The target was PhoP, the alkaline phosphatase synthesis transcriptional regulatory protein, from Planctomycetota. Its site combined a helical face with neighbouring loops.

Target sequence: MEIKKILIAEDNPGLARVLAFKFKSCGYTPVSCADGQLAWDAFQADQFAAVVSDQEMPNMTGVELCQHVRSVNPDIPLFLVTGRQLELANTDAVASLDLSQIFAKPFSPGNVVKAVEAAIVKCGASA

Starting minibinder, 66 residues: NKLSEAEKREAIETLLEDLRLFAGEQMKLMIDYAKAGDRKKLRKAFYELKEFREGTMELIEAVLKQ

The two are predicted to dock like this:
Amino acid sequence: MEIKKILIAEDNPGLARVLAFKFKSCGYTPVSCADGQLAWDAFQADQFAAVVSDQEMPNMTGVELCQHVRSVNPDIPLFLVTGRQLELANTDAVASLDLSQIFAKPFSPGNVVKAVEAAIVKCGASA
Amino acid sequence: NKLSEAEKREAIETLLEDLRLFAGEQMKLMIDYAKAGDRKKLRKAFYELKEFREGTMELIEAVLKQ
Repeated sequence: MEIKKILIAEDNPGLARVLAFKFKSCGYTPVSCADGQLAWDAFQADQFAAVVSDQEMPNMTGVELCQHVRSVNPDIPLFLVTGRQLELANTDAVASLDLSQIFAKPFSPGNVVKAVEAAIVKCGASA
Repeated sequence: NKLSEAEKREAIETLLEDLRLFAGEQMKLMIDYAKAGDRKKLRKAFYELKEFREGTMELIEAVLKQ
């Protein structure tokens, strides 16, 4: 059975809905969480094909969420969305995460879905 | 990285088309729920559309300011 669930960590409910709609229209099952802790809880309770997280969240940042995910899954495609792409990309924390991509705000939901889909295919083909 | 002018146009077009599709679905549901007197479902559909519209406009505004 193919895993079609995409974990979306985004505290802005409008942005979460826009992303979820685009993933759903492309055949995925989006699961949206409003903060990083809720996203981490959801990740541990189910299997996901990819994680797309906003960096700027209360309680747990996107980098922190990705660190948790990498502690149990070295291979899943991880994506961050941030208003500070260059600054974030130059941190030691990001270097160790093996992120598939960091998207700058503003982003195109279609381009996010295309990048996630490509990373899932690449991950599956390597298996 | 900043979007090219072509990428900005495509992003706005895609965002507006997605809003059009989502709003069409939600408005159809809202009409049905209003006819049925189902205020709980009507309220839910209304706020889902409002949230989607707000998210769409936020992304478009950010593209226009870039």

On the target, the site ran from Asn12 to Lys22 and took in the stretch from Pro106 to Pro109. The binder met it with two helices. All structures and binding effects here were computed, not measured. Each step edited the binder's parent sequence, the best design so far, and was judged against it.

## Step 1

Asp18Glu+Phe52Gln changed two contacts. Asp18, on helix 1, touched target Phe21 and formed a salt bridge with Lys22; Phe52, on helix 2, lay against target Arg17, Val18 and Phe21. Affinity was predicted to fall sharply. No reliable pose emerged, perhaps because glutamine could not replace the ring's nonpolar surface.

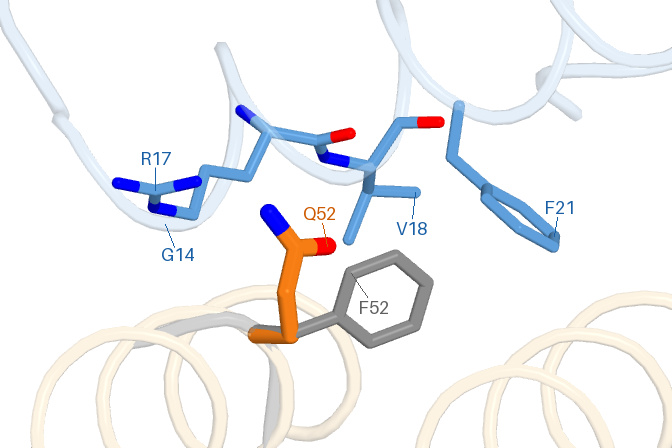
Phe52Gln overlaid on the parent pose near target Arg17, Val18 and Phe21, with the old side chain gray, the new orange and the target blue. These views use one predicted model apiece and draw its polar contacts as dashes; the description keeps to bonds found in a majority of the models.

## Step 2

Asp18Leu+Leu59Lys replaced the Lys22 partner and a helix 2 leucine nestled against target Leu15, Phe107 and Pro109. Predicted binding was much weaker, with no settled pose. Losing a charge pair or burying a charge could each explain it.

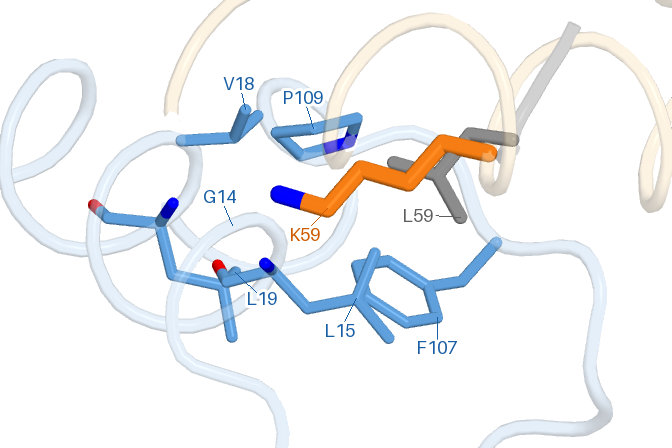
Leu59Lys overlaid near target Leu15, Phe107 and Pro109.

## Step 3

Glu25Val+Leu59Val altered a helix 1 residue without steady target contact, and that same leucine. Modelled affinity was severely compromised and the pose uncertain. Valine may have been too short for the nonpolar patch, though neither edit was isolated.

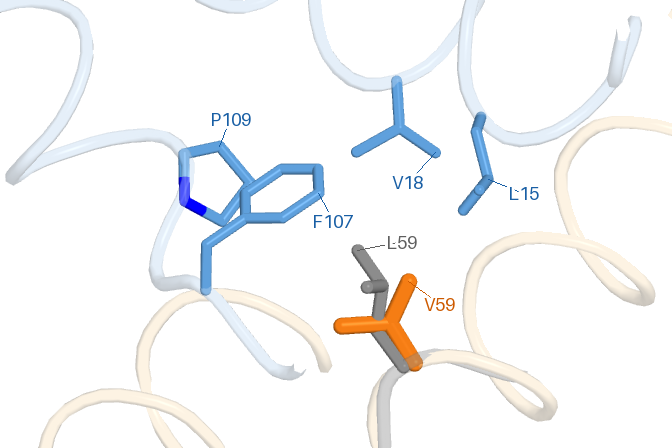
Leu59Val overlaid near target Leu15, Phe107 and Pro109.

## Step 4

Glu51Trp+Gly55Gln enlarged two helix 2 residues. Glu51 touched target Pro13 and paired with Arg17; Gly55 grazed target Gly14, Leu15 and Val18. Affinity was expected to drop steeply. The binder could not be placed confidently, plausibly because of crowding.

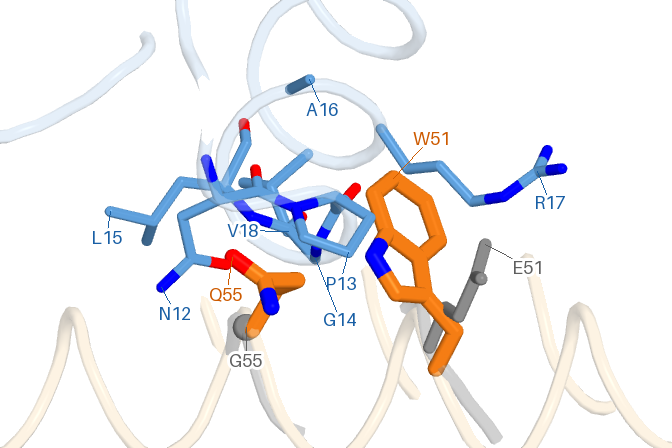
Glu51Trp+Gly55Gln overlaid near target Pro13, Gly14 and Arg17.

## Step 5

Leu21Pro+Ala62Thr changed a helix 1 residue skimming target Phe21 and a helix 2 residue resting on target Pro106. Computed binding was far weaker, without a dependable pose. Proline may have disrupted the helix, leaving threonine's effect unknown.

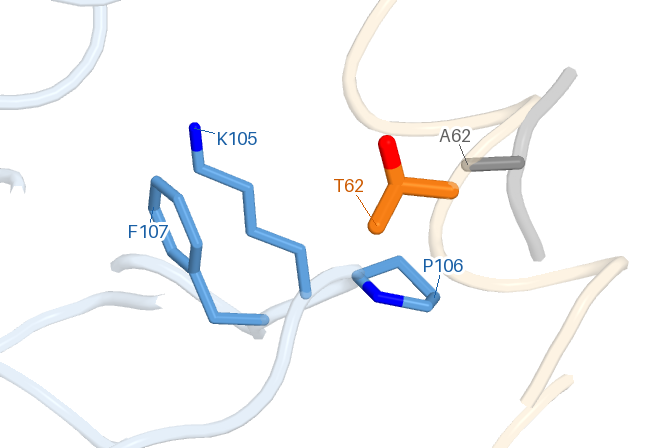
Ala62Thr overlaid near target Pro106 and Phe107.

## Step 6

Gly55Asn alone added a side chain where the binder passed close to the target helix. Predicted affinity was badly compromised and the pose unresolved. The helices probably needed the close approach that glycine allowed.

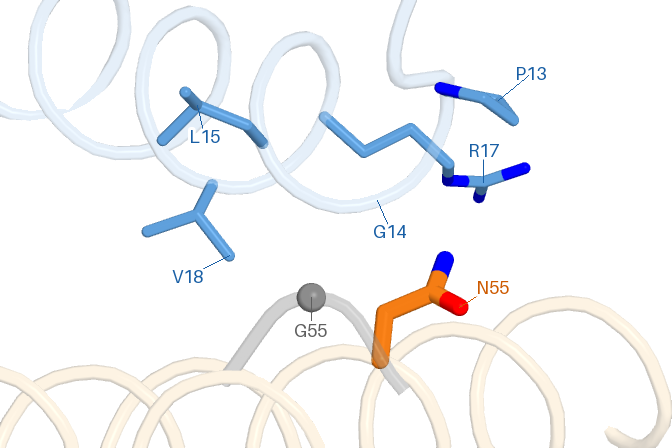
Gly55Asn near target Gly14, Leu15 and Val18.

## Step 7

Glu48Tyr replaced a helix 2 acid lying against target Arg17. The model had affinity falling sharply and offered no trustworthy pose. A bulky neutral ring likely suited the arginine less than a carboxylate did.

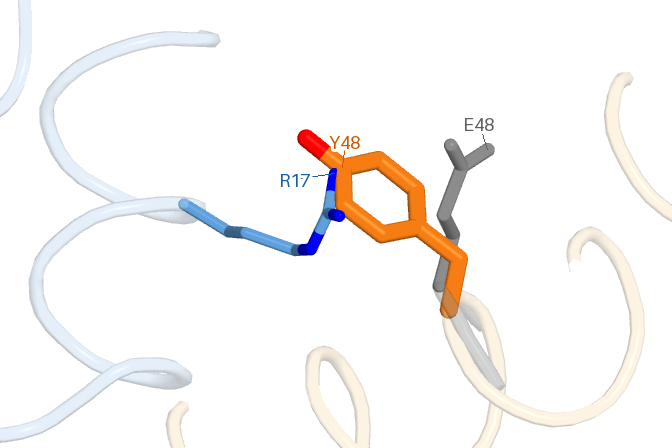
Glu48Tyr overlaid near target Arg17.

## Step 8

Asp18Asn swapped the acid paired with target Lys22 for a similarly sized amide. Predicted binding was much weaker, with no clear pose. Since shape hardly changed, charge probably mattered.

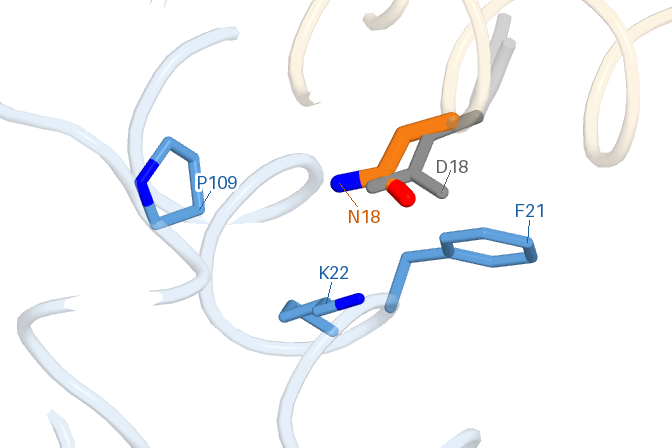
Asp18Asn near target Phe21, Lys22 and Pro109.

## Step 9

Glu25Lys+Glu48Asp reversed a charge lacking steady contact and shortened the acid beside target Arg17. Expected affinity was heavily compromised. With the pose uncertain, contacts could not show which edit was responsible.

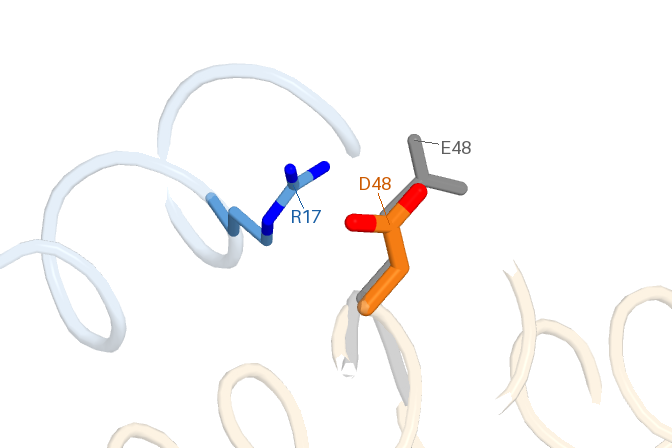
Glu48Asp overlaid near target Arg17.

## Step 10

Glu48Gln+Leu59Arg neutralised that acid and charged the position facing target Leu15, Phe107 and Pro109. Affinity was predicted to fall, though less steeply than in earlier steps. No firm pose emerged; arginine presumably fitted the nonpolar patch poorly.

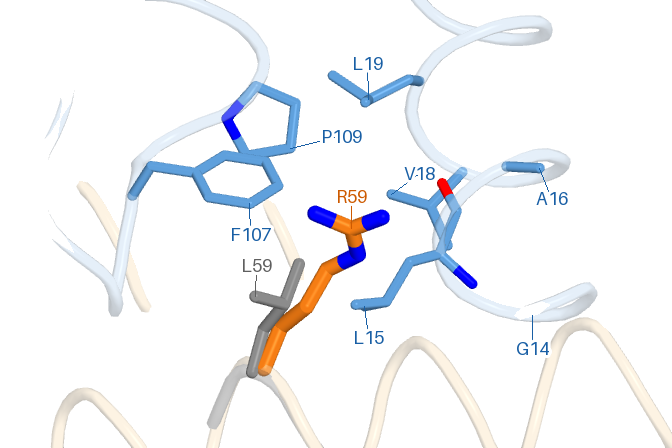
Leu59Arg overlaid near target Leu15, Phe107 and Pro109.

## Step 11

Asp18Arg+Glu58Arg reversed two charges: the partner of target Lys22, and a helix 2 acid hydrogen-bonded to target Asn12. Modelled binding was far weaker and the placement unreliable. Repulsion from Lys22 may have contributed.

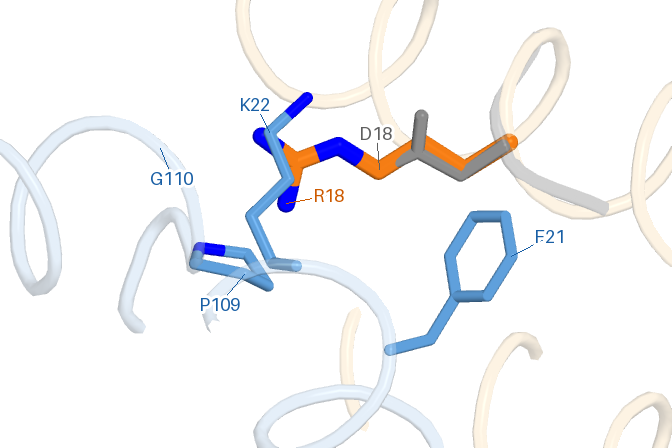
Asp18Arg overlaid near target Phe21 and Lys22.

## Step 12

Asp18Tyr+Leu59Ile put a ring in place of the Lys22 partner and rebranched the leucine beside target Phe107. Computed affinity was severely compromised, with no convincing pose. The missing acid could have sufficed, so isoleucine's effect remained open.

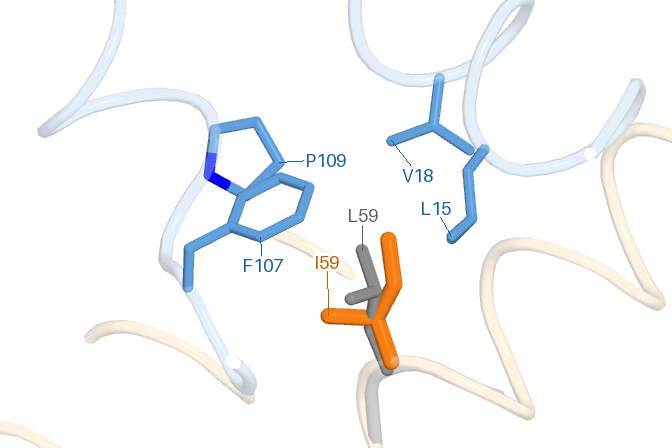
Leu59Ile overlaid near target Leu15, Phe107 and Pro109.

## Step 13

Ala11Thr enlarged a helix 1 residue that only brushed target Ser108. Affinity was predicted to rise greatly. Threonine now sat snugly against Ser108, probably filling a gap beside the loop. The edit entered the parent sequence.

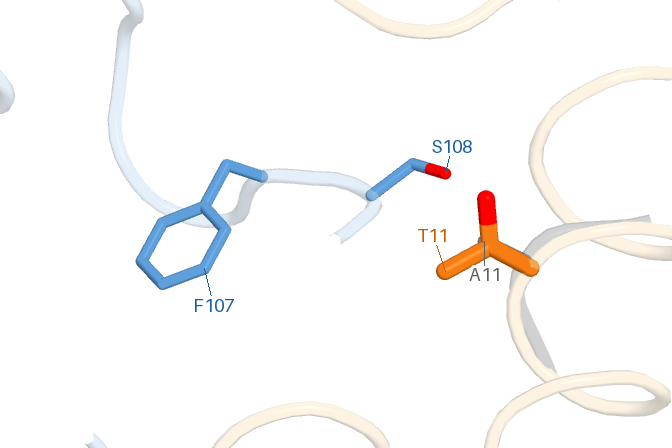
Ala11Thr near target Phe107 and Ser108.

## Step 14

Asp18Asn, now alongside Thr11, again removed the acid that touched target Phe21 and paired with Lys22. Predicted binding was much weaker. The binder adopted a different pose, with Asn18 hydrogen-bonded to the backbone of target Phe107. The salt bridge had apparently helped hold it in register.

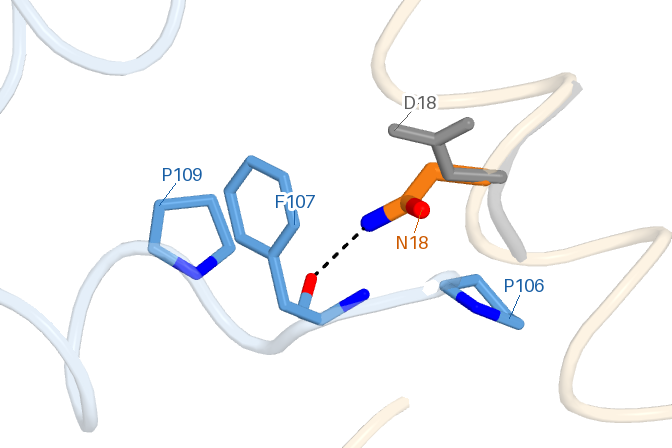
Asp18Asn near target Pro106, Phe107 and Pro109, with the parent binder overlaid on the new pose.

## Step 15

Glu51Gln+Gln66Asn changed the acid contacting target Pro13 and Arg17, and the terminal residue grazing target Pro106. Expected affinity was essentially unaltered. Gln51 touched both former partners and hydrogen-bonded to Arg17, while Asn66 still grazed Pro106. The salt bridge seemed replaceable, and the parent sequence stayed as it was.

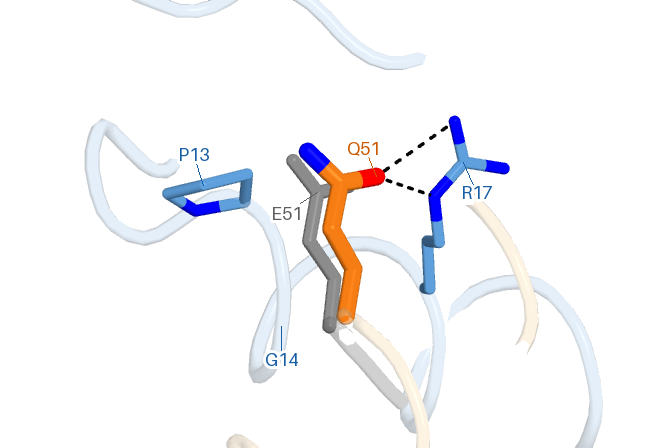
Glu51Gln near target Pro13 and Arg17.

## Step 16

Phe52Tyr+Gly55Met added a hydroxyl to the ring on target Arg17, Val18 and Phe21, and enlarged the glycine facing the target helix. Affinity was predicted to fall steeply, and no reliable pose emerged. Crowding at position 55 was again the likeliest cause.

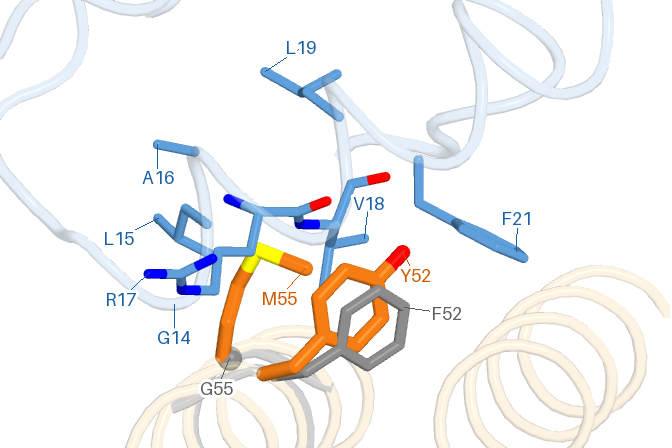
Phe52Tyr+Gly55Met overlaid near target Gly14, Val18 and Phe21.

## Step 17

Thr14Asp+Phe22Tyr altered two helix 1 residues: Thr14 had no steady contact, and Phe22 leaned on target Phe21. Modelled binding was stronger. Asp14 formed a salt bridge with target Lys22 and hydrogen bonds to target Ser108 and the Gly110 backbone. Tyr22 kept target Phe21 and reached Arg17. Either edit could have helped, and both were carried forward.

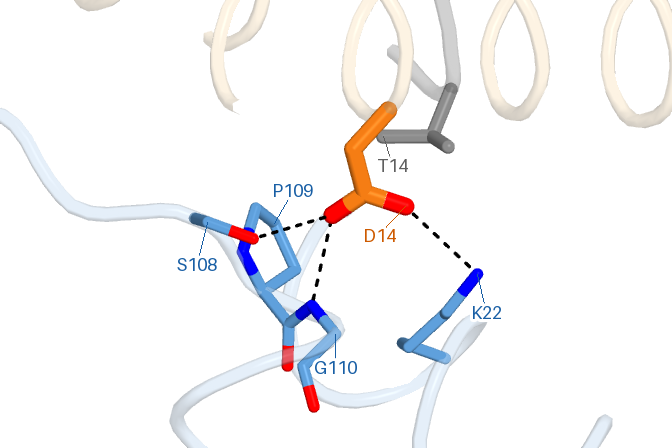
Thr14Asp near target Lys22, Ser108 and Gly110.

## Step 18

Glu48Asp+Glu51Lys changed both acids beside target Arg17: Glu48 lay against it, and Glu51 formed the salt bridge. Predicted affinity improved, and both edits were kept. Asp48 took over the bridge, while Lys51 lay along target Pro13 and Arg17. Asp14 lost all three polar contacts, so the contacts did not fully explain the gain. Glu48Asp had also appeared in step 9, suggesting that its value depended on context.

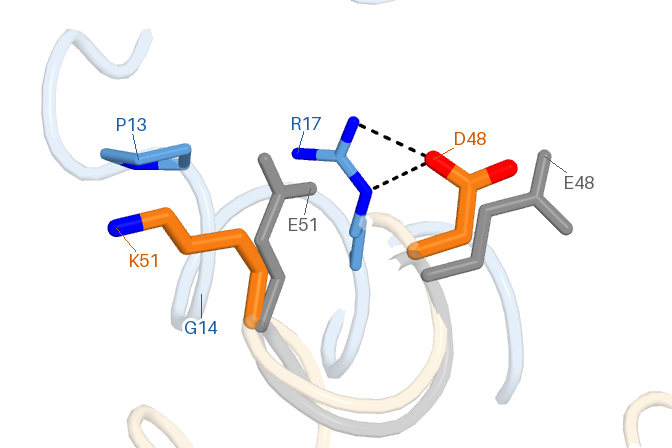
Glu48Asp+Glu51Lys near target Pro13, Gly14 and Arg17.

## The resulting design

The best design carried Ala11Thr+Thr14Asp+Phe22Tyr+Glu48Asp+Glu51Lys. It had a confidently modelled interface and was predicted to bind far better than the starting binder.

Final sequence: NKLSEAEKRETIEDLLEDLRLYAGEQMKLMIDYAKAGDRKKLRKAFYDLKKFREGTMELIEAVLKQ

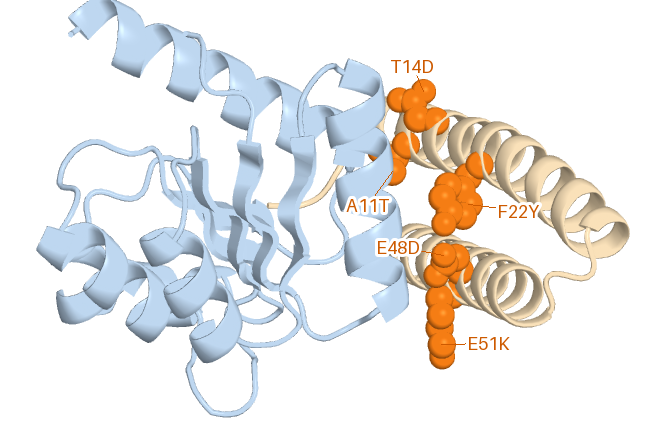
The final complex, with the target pale blue, the binder pale orange and the changed side chains as orange spheres.

## What this target wants

The predictions favored a nonpolar core: binder Phe52 against target Arg17, Val18 and Phe21, and binder Leu59 against target Leu15, Pro106 and Phe107. Every replacement of either fared worse, although always alongside another edit. Around them, binder Leu21 and Tyr22 covered target Phe21, Ala62 and Val63 covered target Pro106, and binder Leu15 met target Pro109.

Single edits gave the clearest preferences: threonine at binder position 11 beside target Ser108, aspartate at 18 facing target Lys22, and glycine at 55 against the target helix. An acid at 48 suited target Arg17, while position 51 accepted glutamine or lysine in the combinations tried. Binder Glu58 retained its hydrogen bond to target Asn12.

The predictions argued against neutralising position 18, adding a side chain at 55 or putting tyrosine at 48. Less directly, they discouraged charge at 59 and proline within helix 1.